Interviewer: What are the two starting sequences?

Designer: The target is a DUF7768 domain-containing protein from Gammaproteobacteria bacterium, and the binder is a nanobody. Both are numbered sequentially along the chain.
Target: MRVFISGPYGDHNPKEVIAENVRKADKVARDLMAAGHLVYCPHTMSHGWEDDSRLTRERYLELDFSFLRFWAEGICRIPGESVGADAEMREATRLGLKWVDMPDVGQTNTQGPGDSIAGGIGG
Starting nanobody: QVQLVESGGGLVQAGGSLRLSCAASRRISNYMSIAWFRQAPGKEREFVAKIRGYDGKTTYGDSVKGRFTISRDKGKNTVYLQMDSLKPEDTAVYYCAAGFSQSYDTAEEEFDYWGQGTQVTVSS

Here is the predicted structure of the unmutated complex.
Amino acid sequence: MRVFISGPYGDHNPKEVIAENVRKADKVARDLMAAGHLVYCPHTMSHGWEDDSRLTRERYLELDFSFLRFWAEGICRIPGESVGADAEMREATRLGLKWVDMPDVGQTNTQGPGDSIAGGIGG
Amino acid sequence: QVQLVESGGGLVQAGGSLRLSCAASRRISNYMSIAWFRQAPGKEREFVAKIRGYDGKTTYGDSVKGRFTISRDKGKNTVYLQMDSLKPEDTAVYYCAAGFSQSYDTAEEEFDYWGQGTQVTVSS
């Protein structure tokens, strides 16, 4: 299923909070990809664009809503207070998108290698 | 869109009990909080109870704490308000409300969808 990842961003938060929000969203995105979904993750799409003062909050919202409106079949909401994520949930609900539960992240590290296999590909 | 329909209202003697139901038009997700508000004639609408979607945490208004219990069924389409030890001052129209906000705020602005209400009348 094509899944939009929605969750807390970092517009007015310290850089450490922004990085943690991006890390959480990145893990959710990768877990859903591994489960056979296709994902759009705003957090990782525009991560690092904050230094470009030509890009307004409205432009980021326009980008995200284009994926939500014209690409997504479902939405996965990462917990946490976020006006932007709430707005995305309202729009997804208006569009009739499926609500996709957060993936189970309770994996205990018993003996497996890390899940960084994607980093082994040049390029 | 989400449509909410309240039921279970009626006339009850003081000291009695009622259970209100709020049925949603689609399965309520783990991300949607559900609340009950009430409005007595000539008064402002007041917060009664909330169950937060993702963690199930409950919050109660001071005037109903210890007497009312909010819960949801395992199908997650229906939320209940169990009202025990009812008093005449509990007489009001009770509204079910739902929203995606994950704050602890209980203000009406935190809820996106509202039912039409059900009348509860507690006689002495």

Interviewer: Where do they meet, and how solid is that picture?

Designer: Structures and outcomes alike are computed, not measured: every verdict on binding here is a prediction drawn from a modelled interface. The modelled site combines a target helix carrying D86, M89, R90 and T93 with two loops, one around P79 to E81, the other running from G96 to D101 and including W99. The nanobody's CDR1 lies over W99, Y54 in CDR2 rests on P79, and CDR3 reaches the helix through F100 and D112, which forms a salt bridge with R90.

Interviewer: Take R26H + F100Y, one mutation in CDR1 and one in CDR3. What happens?

Designer: The mutant is predicted to be deleterious, so the start remains the incumbent. R26 bonds to the backbone of the target's L97 and lies against W99; H26 keeps neither contact. Y100 stays on the helix and gains a hydrogen bond to T93, but the binding pose moves. Perhaps the smaller histidine cannot replace arginine's reach, though the pair doesn't separate the two effects.

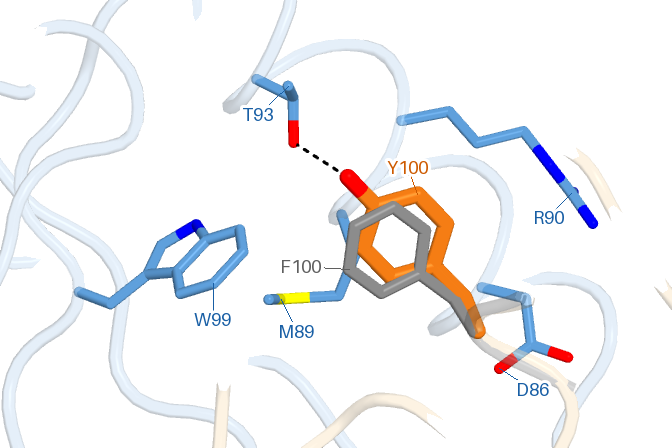
Close-up of F100Y, with the old side chain gray, the new one orange, and the target's D86, M89, R90, T93 and W99 blue. Only one of the repeated predictions is pictured each time, with dashes for its possible hydrogen bonds; the text counts only contacts that most of the models share.

Interviewer: And N30S + Y54R, in CDR1 and CDR2?

Designer: It underperforms the incumbent in silico and is dropped. N30 only grazes the target's D101, and S30 loses even that. R54 still covers P79, as Y54 does, but Q102 in CDR3 comes away from P79. A flexible, charged arginine may suit a proline surface less well than an aromatic ring.

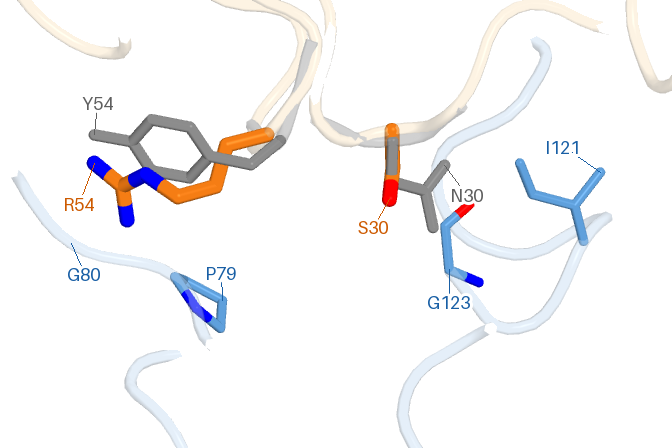
Close-up of Y54R, made together with N30S, near the target's P79, G80, I121 and G123.

Interviewer: What about M32I + Q102Y?

Designer: The modelled interface deteriorates, and the incumbent stays. M32 in CDR1 sits firmly on W99, while I32 makes only slight contact. In CDR3, Y102 spreads over R77, P79, G80 and E81 but gives up Q102's hydrogen bond to the backbone of G80. More surface contact apparently doesn't repay what is lost, though which mutation costs more is unclear.

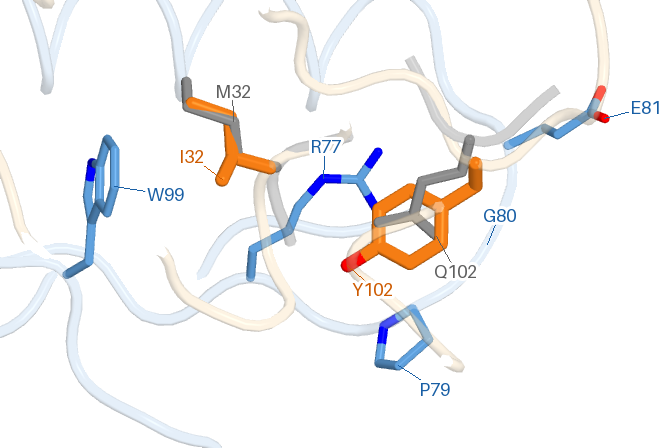
Close-up of Q102Y, made together with M32I, near the target's R77, P79, G80, E81 and W99.

Interviewer: Q102Y again, this time with Y113S, also in CDR3?

Designer: This mutant is predicted to be strongly deleterious; the incumbent holds. Before the change, Q102 grips G80 and Y113 lightly touches R90 and T93. Afterwards the model cannot settle on a trustworthy placement, so there are no new contacts to interpret, and the cause stays open.

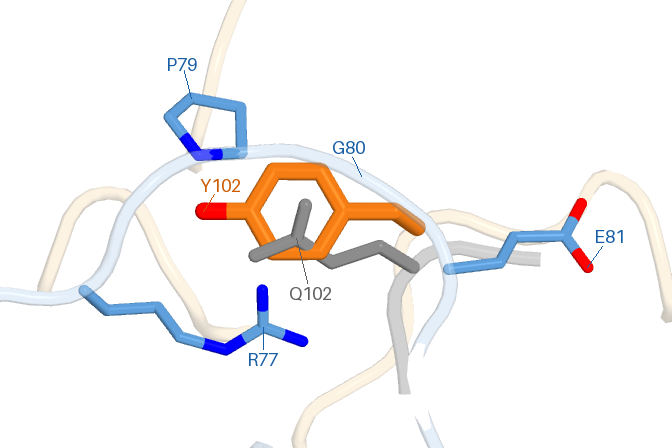
Close-up of Q102Y, laid onto the earlier design's pose near the target's R77, P79, G80 and E81.

Interviewer: Next, S29V in CDR1 with K57S in CDR2.

Designer: Predicted to be beneficial: it becomes the incumbent, and both mutations are carried forward. The contacts don't explain why. S29 touches W99 and V29 does not; position 57 has no steady contact either way. Q1 also loses its backbone bond to T93, and Y31 its bond to the backbone of V100.

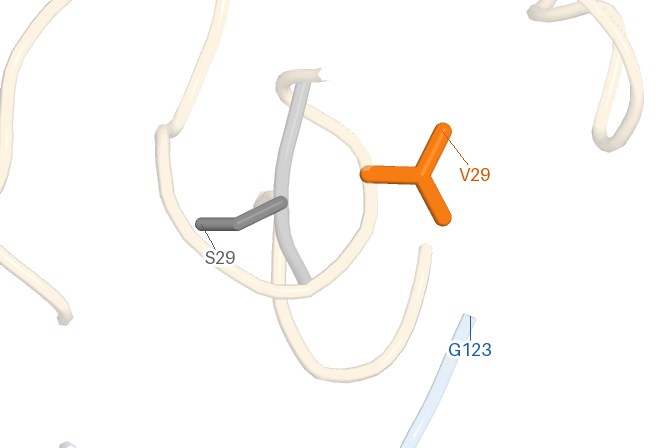
Close-up of S29V, with the target's G123 drawn.

Interviewer: On that background, R26Y + G53L?

Designer: The modelled interface deteriorates badly, so neither mutation is kept. R26 leaves W99 and Y26 finds no steady partner. L53, in CDR2, gains a contact with I121, and Y31 now reaches R77 and M89, but Q102 loses P79 and S103 loses E81. As with histidine, an uncharged ring at position 26 seems unable to stand in for arginine, although G53L may share the blame.

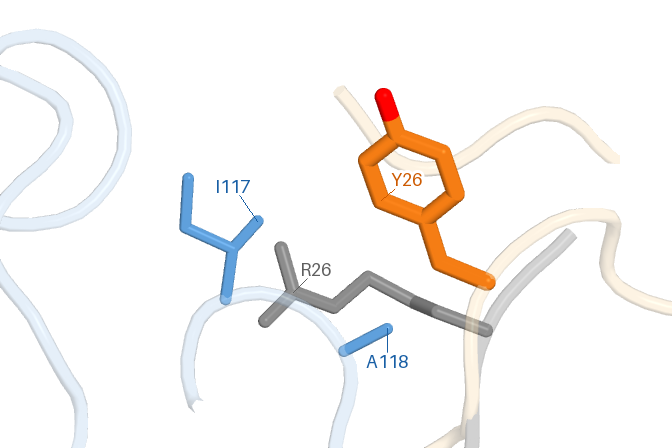
Close-up of R26Y, with the target's I117 and A118 drawn.

Interviewer: Y104F + Y113P, both in CDR3?

Designer: It underperforms in silico, leaving the incumbent in place. F104 grazes E81 just as Y104 does. P113 loses a light touch on T93, and its neighbour D112 lets go of R90, salt bridge included. Proline is rigid, so it may disturb the loop that presents D112.

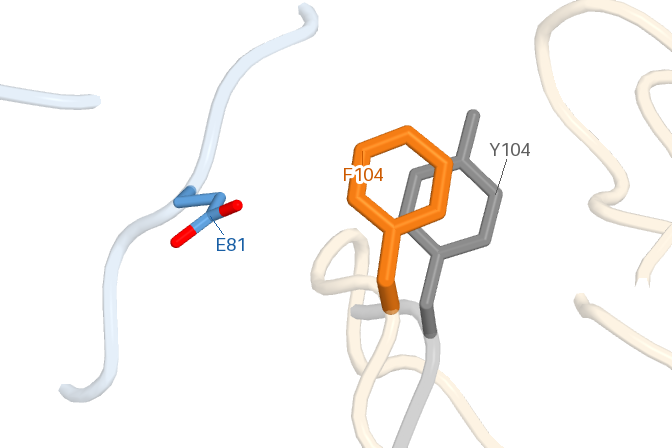
Close-up of Y104F beside the target's E81.

Interviewer: How does I28A + Y104D do?

Designer: It outperforms the incumbent in silico and replaces it, with both mutations carried forward. I28, in CDR1, has no steady contact; A28 lightly touches W99. Y104 gives up its faint contact with E81 on becoming aspartate. The pose shifts and Q102 leaves P79, so the listed contacts don't account for the gain.

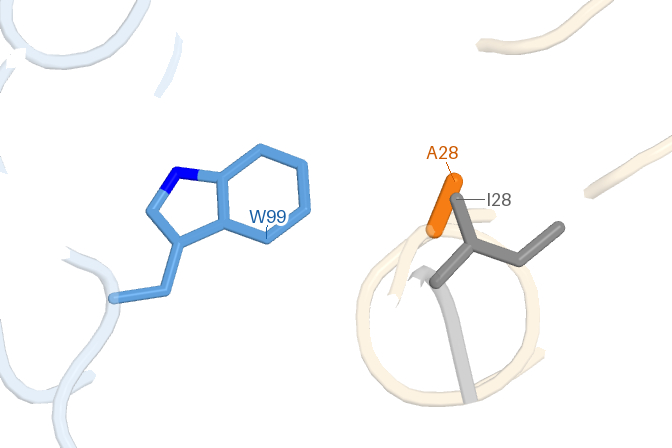
Close-up of I28A near the target's W99.

Interviewer: Now S103Y + D112A in CDR3.

Designer: Strongly deleterious, by prediction, and rejected. Y103 settles against E81 and V83, and R52 even gains a salt bridge with E81. But A112 cannot hold R90, and the hydrogen bonds from R26 to L97, Y31 to the target's D101 and Q102 to G80 all disappear. Losing the negative charge opposite R90 is a likely part of the cost.

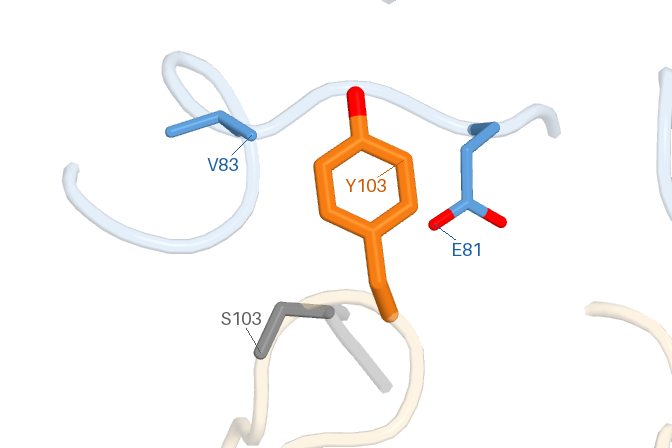
Close-up of S103Y near the target's E81 and V83.

Interviewer: Y31R in CDR1 with S101D in CDR3?

Designer: The incumbent survives, since this mutant falls far behind it in silico. Y31 lies on W99 and hydrogen-bonds to the target's D101; R31 keeps W99 and forms a salt bridge with that aspartate. At the other site, the binder's new D101 sits close to the target's D86. Repulsion between those like charges may outweigh the new salt bridge.

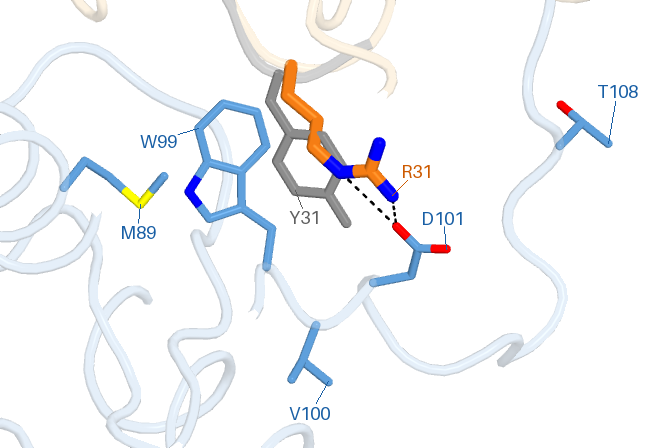
Close-up of Y31R near the target's M89, W99, V100, D101 and T108.

Interviewer: And R27T + G53R?

Designer: Far worse than the incumbent, the model predicts, so it goes no further. R27, in CDR1, makes a salt bridge with the target's D101, whereas T27 only brushes W99. R53 comes near R77 without a firm contact, and M32 leaves W99. Threonine has no charge to offer D101, which plausibly contributes.

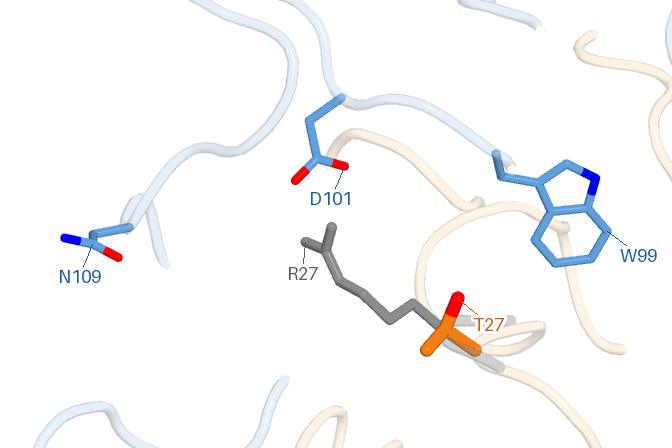
Close-up of R27T near the target's W99, D101 and N109.

Interviewer: N30L + D112W?

Designer: The modelled interface deteriorates sharply; the incumbent stands. N30 has no steady contact to lose, but D112 has both packing and a salt bridge with R90. The mutant yields no dependable pose. Tryptophan is bulky and uncharged, so it cannot restore that salt bridge.

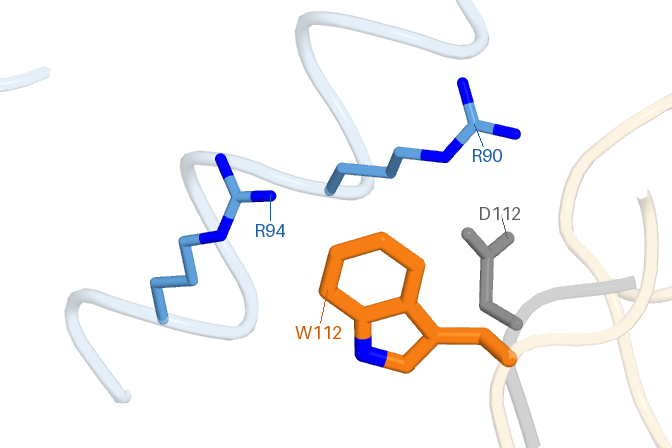
Close-up of D112W near the target's R90 and R94.

Interviewer: I51S + Y54F, both in CDR2?

Designer: Also predicted to be strongly deleterious, and not carried forward. Oddly, F54 keeps P79 and adds R77. Position 51 touches nothing steadily before or after, yet the pose shifts and M32 loses W99. The direct contacts don't explain a drop this large.

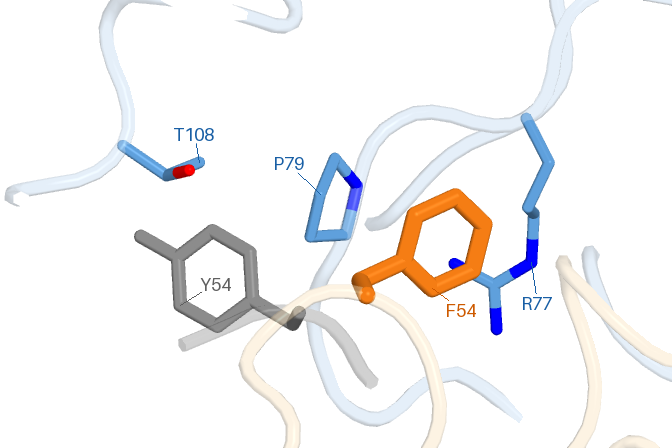
Close-up of Y54F near the target's R77, P79 and T108.

Interviewer: What if D112W is paired with I51T instead?

Designer: It lags far behind the incumbent in silico, which therefore stays. Once more the model finds no reliable pose. D112's salt bridge with R90 is the clear contact at stake, since I51 has none, but the pairing leaves I51T's share unknown.

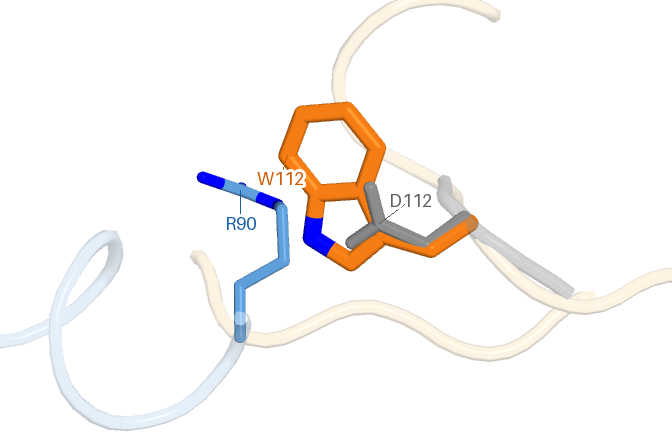
Close-up of D112W, laid onto the earlier design's pose near the target's R90.

Interviewer: N30T + F100I?

Designer: This one is predicted to be deleterious, and the incumbent is unchanged. I100 still covers D86, M89, R90 and T93 but loses W99. Position 30 is silent throughout. S101 gains a hydrogen bond to D86 and Q102 reaches R77, while D104 ends up near the like-charged E81. Isoleucine lacks the flat aromatic face that phenylalanine offers W99, a plausible handicap.

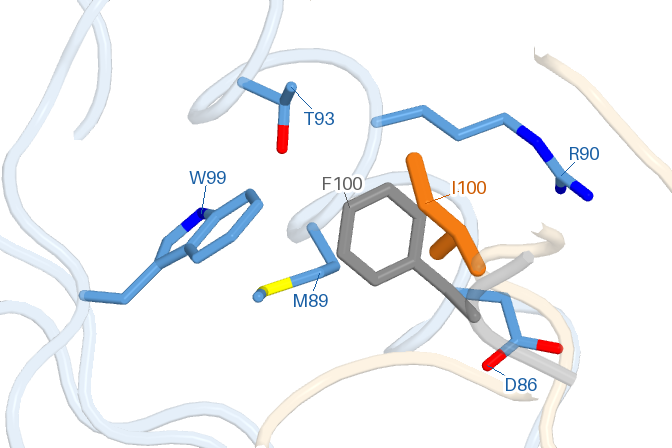
Close-up of F100I near the target's D86, M89, R90, T93 and W99.

Interviewer: Y31F + E110K, in CDR1 and CDR3?

Designer: The modelled interface improves, making this the incumbent with both mutations carried forward. F31 gives up Y31's hydrogen bonds to the target's D101 but lies across W99, V100 and D101. Position 110 has no steady contact in either form. Q102 now rests on R77 and P79. A more hydrophobic ring may suit W99, though E110K's contribution is not isolated.

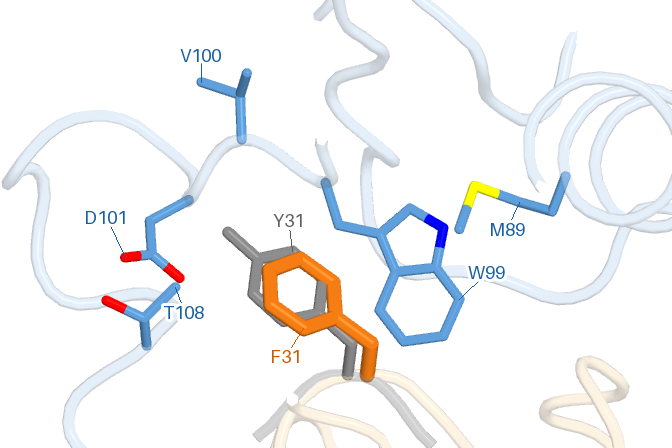
Close-up of Y31F near the target's M89, W99, V100, D101 and T108.

Interviewer: And F31L + D112Y?

Designer: Predicted to be strongly deleterious, so the incumbent holds. L31 keeps W99 and picks up M89 but loses V100 and D101. Y112 still lies against R90, without the salt bridge. Contact alone evidently doesn't replace the charge pairing, though the loss of the ring at 31 may matter too.

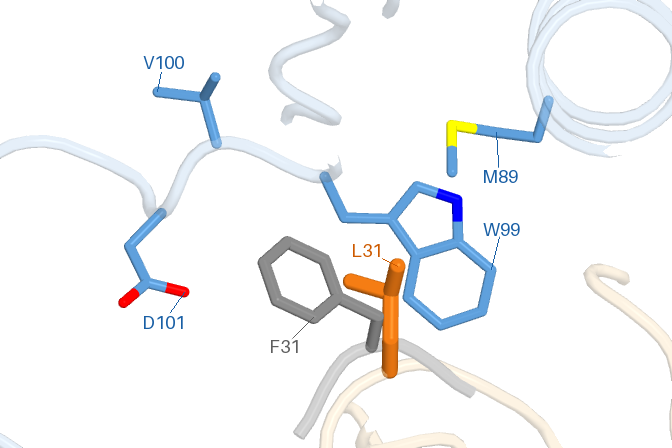
Close-up of F31L near the target's M89, W99, V100 and D101.

Interviewer: Which design stands at the end?

Designer: The one carrying I28A, S29V, Y31F, K57S, Y104D and E110K, predicted to be far better than the start.
Best design: QVQLVESGGGLVQAGGSLRLSCAASRRAVNFMSIAWFRQAPGKEREFVAKIRGYDGSTTYGDSVKGRFTISRDKGKNTVYLQMDSLKPEDTAVYYCAAGFSQSDDTAEEKFDYWGQGTQVTVSS

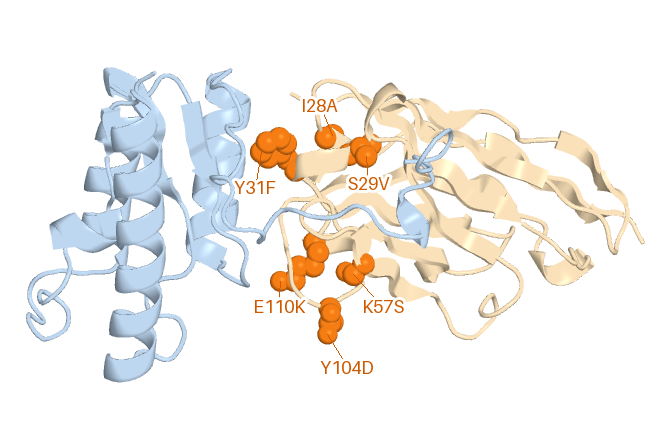
The whole complex, target pale blue and binder pale orange, with the side chains that differ from the start shown as orange spheres.

Interviewer: So what does this target want from a binder?

Designer: The predictions favor an acid at 112 to pair with R90: alanine, tryptophan and tyrosine all accompany large losses there. They favor arginine at 26, for W99 and the backbone of L97, and arginine at 27, opposite the target's D101. Phenylalanine fits best at 100, against the helix and W99, and at 31, where tyrosine ranks lower and arginine and leucine do much worse in their pairs. Methionine at 32 also covers W99.

Glutamine at 102 suits G80, where tyrosine fails in two pairings, and tyrosine at 54 suits P79. Be wary of polar replacements at I51, of serine or proline at 113, and of an acid at 101 beside D86.

Some doubt remains. Every mutant here carries two mutations, so no single one is proven responsible, and the gains with S29V + K57S and I28A + Y104D have no clear explanation in the contacts. Whether any of these designs really binds is unknown.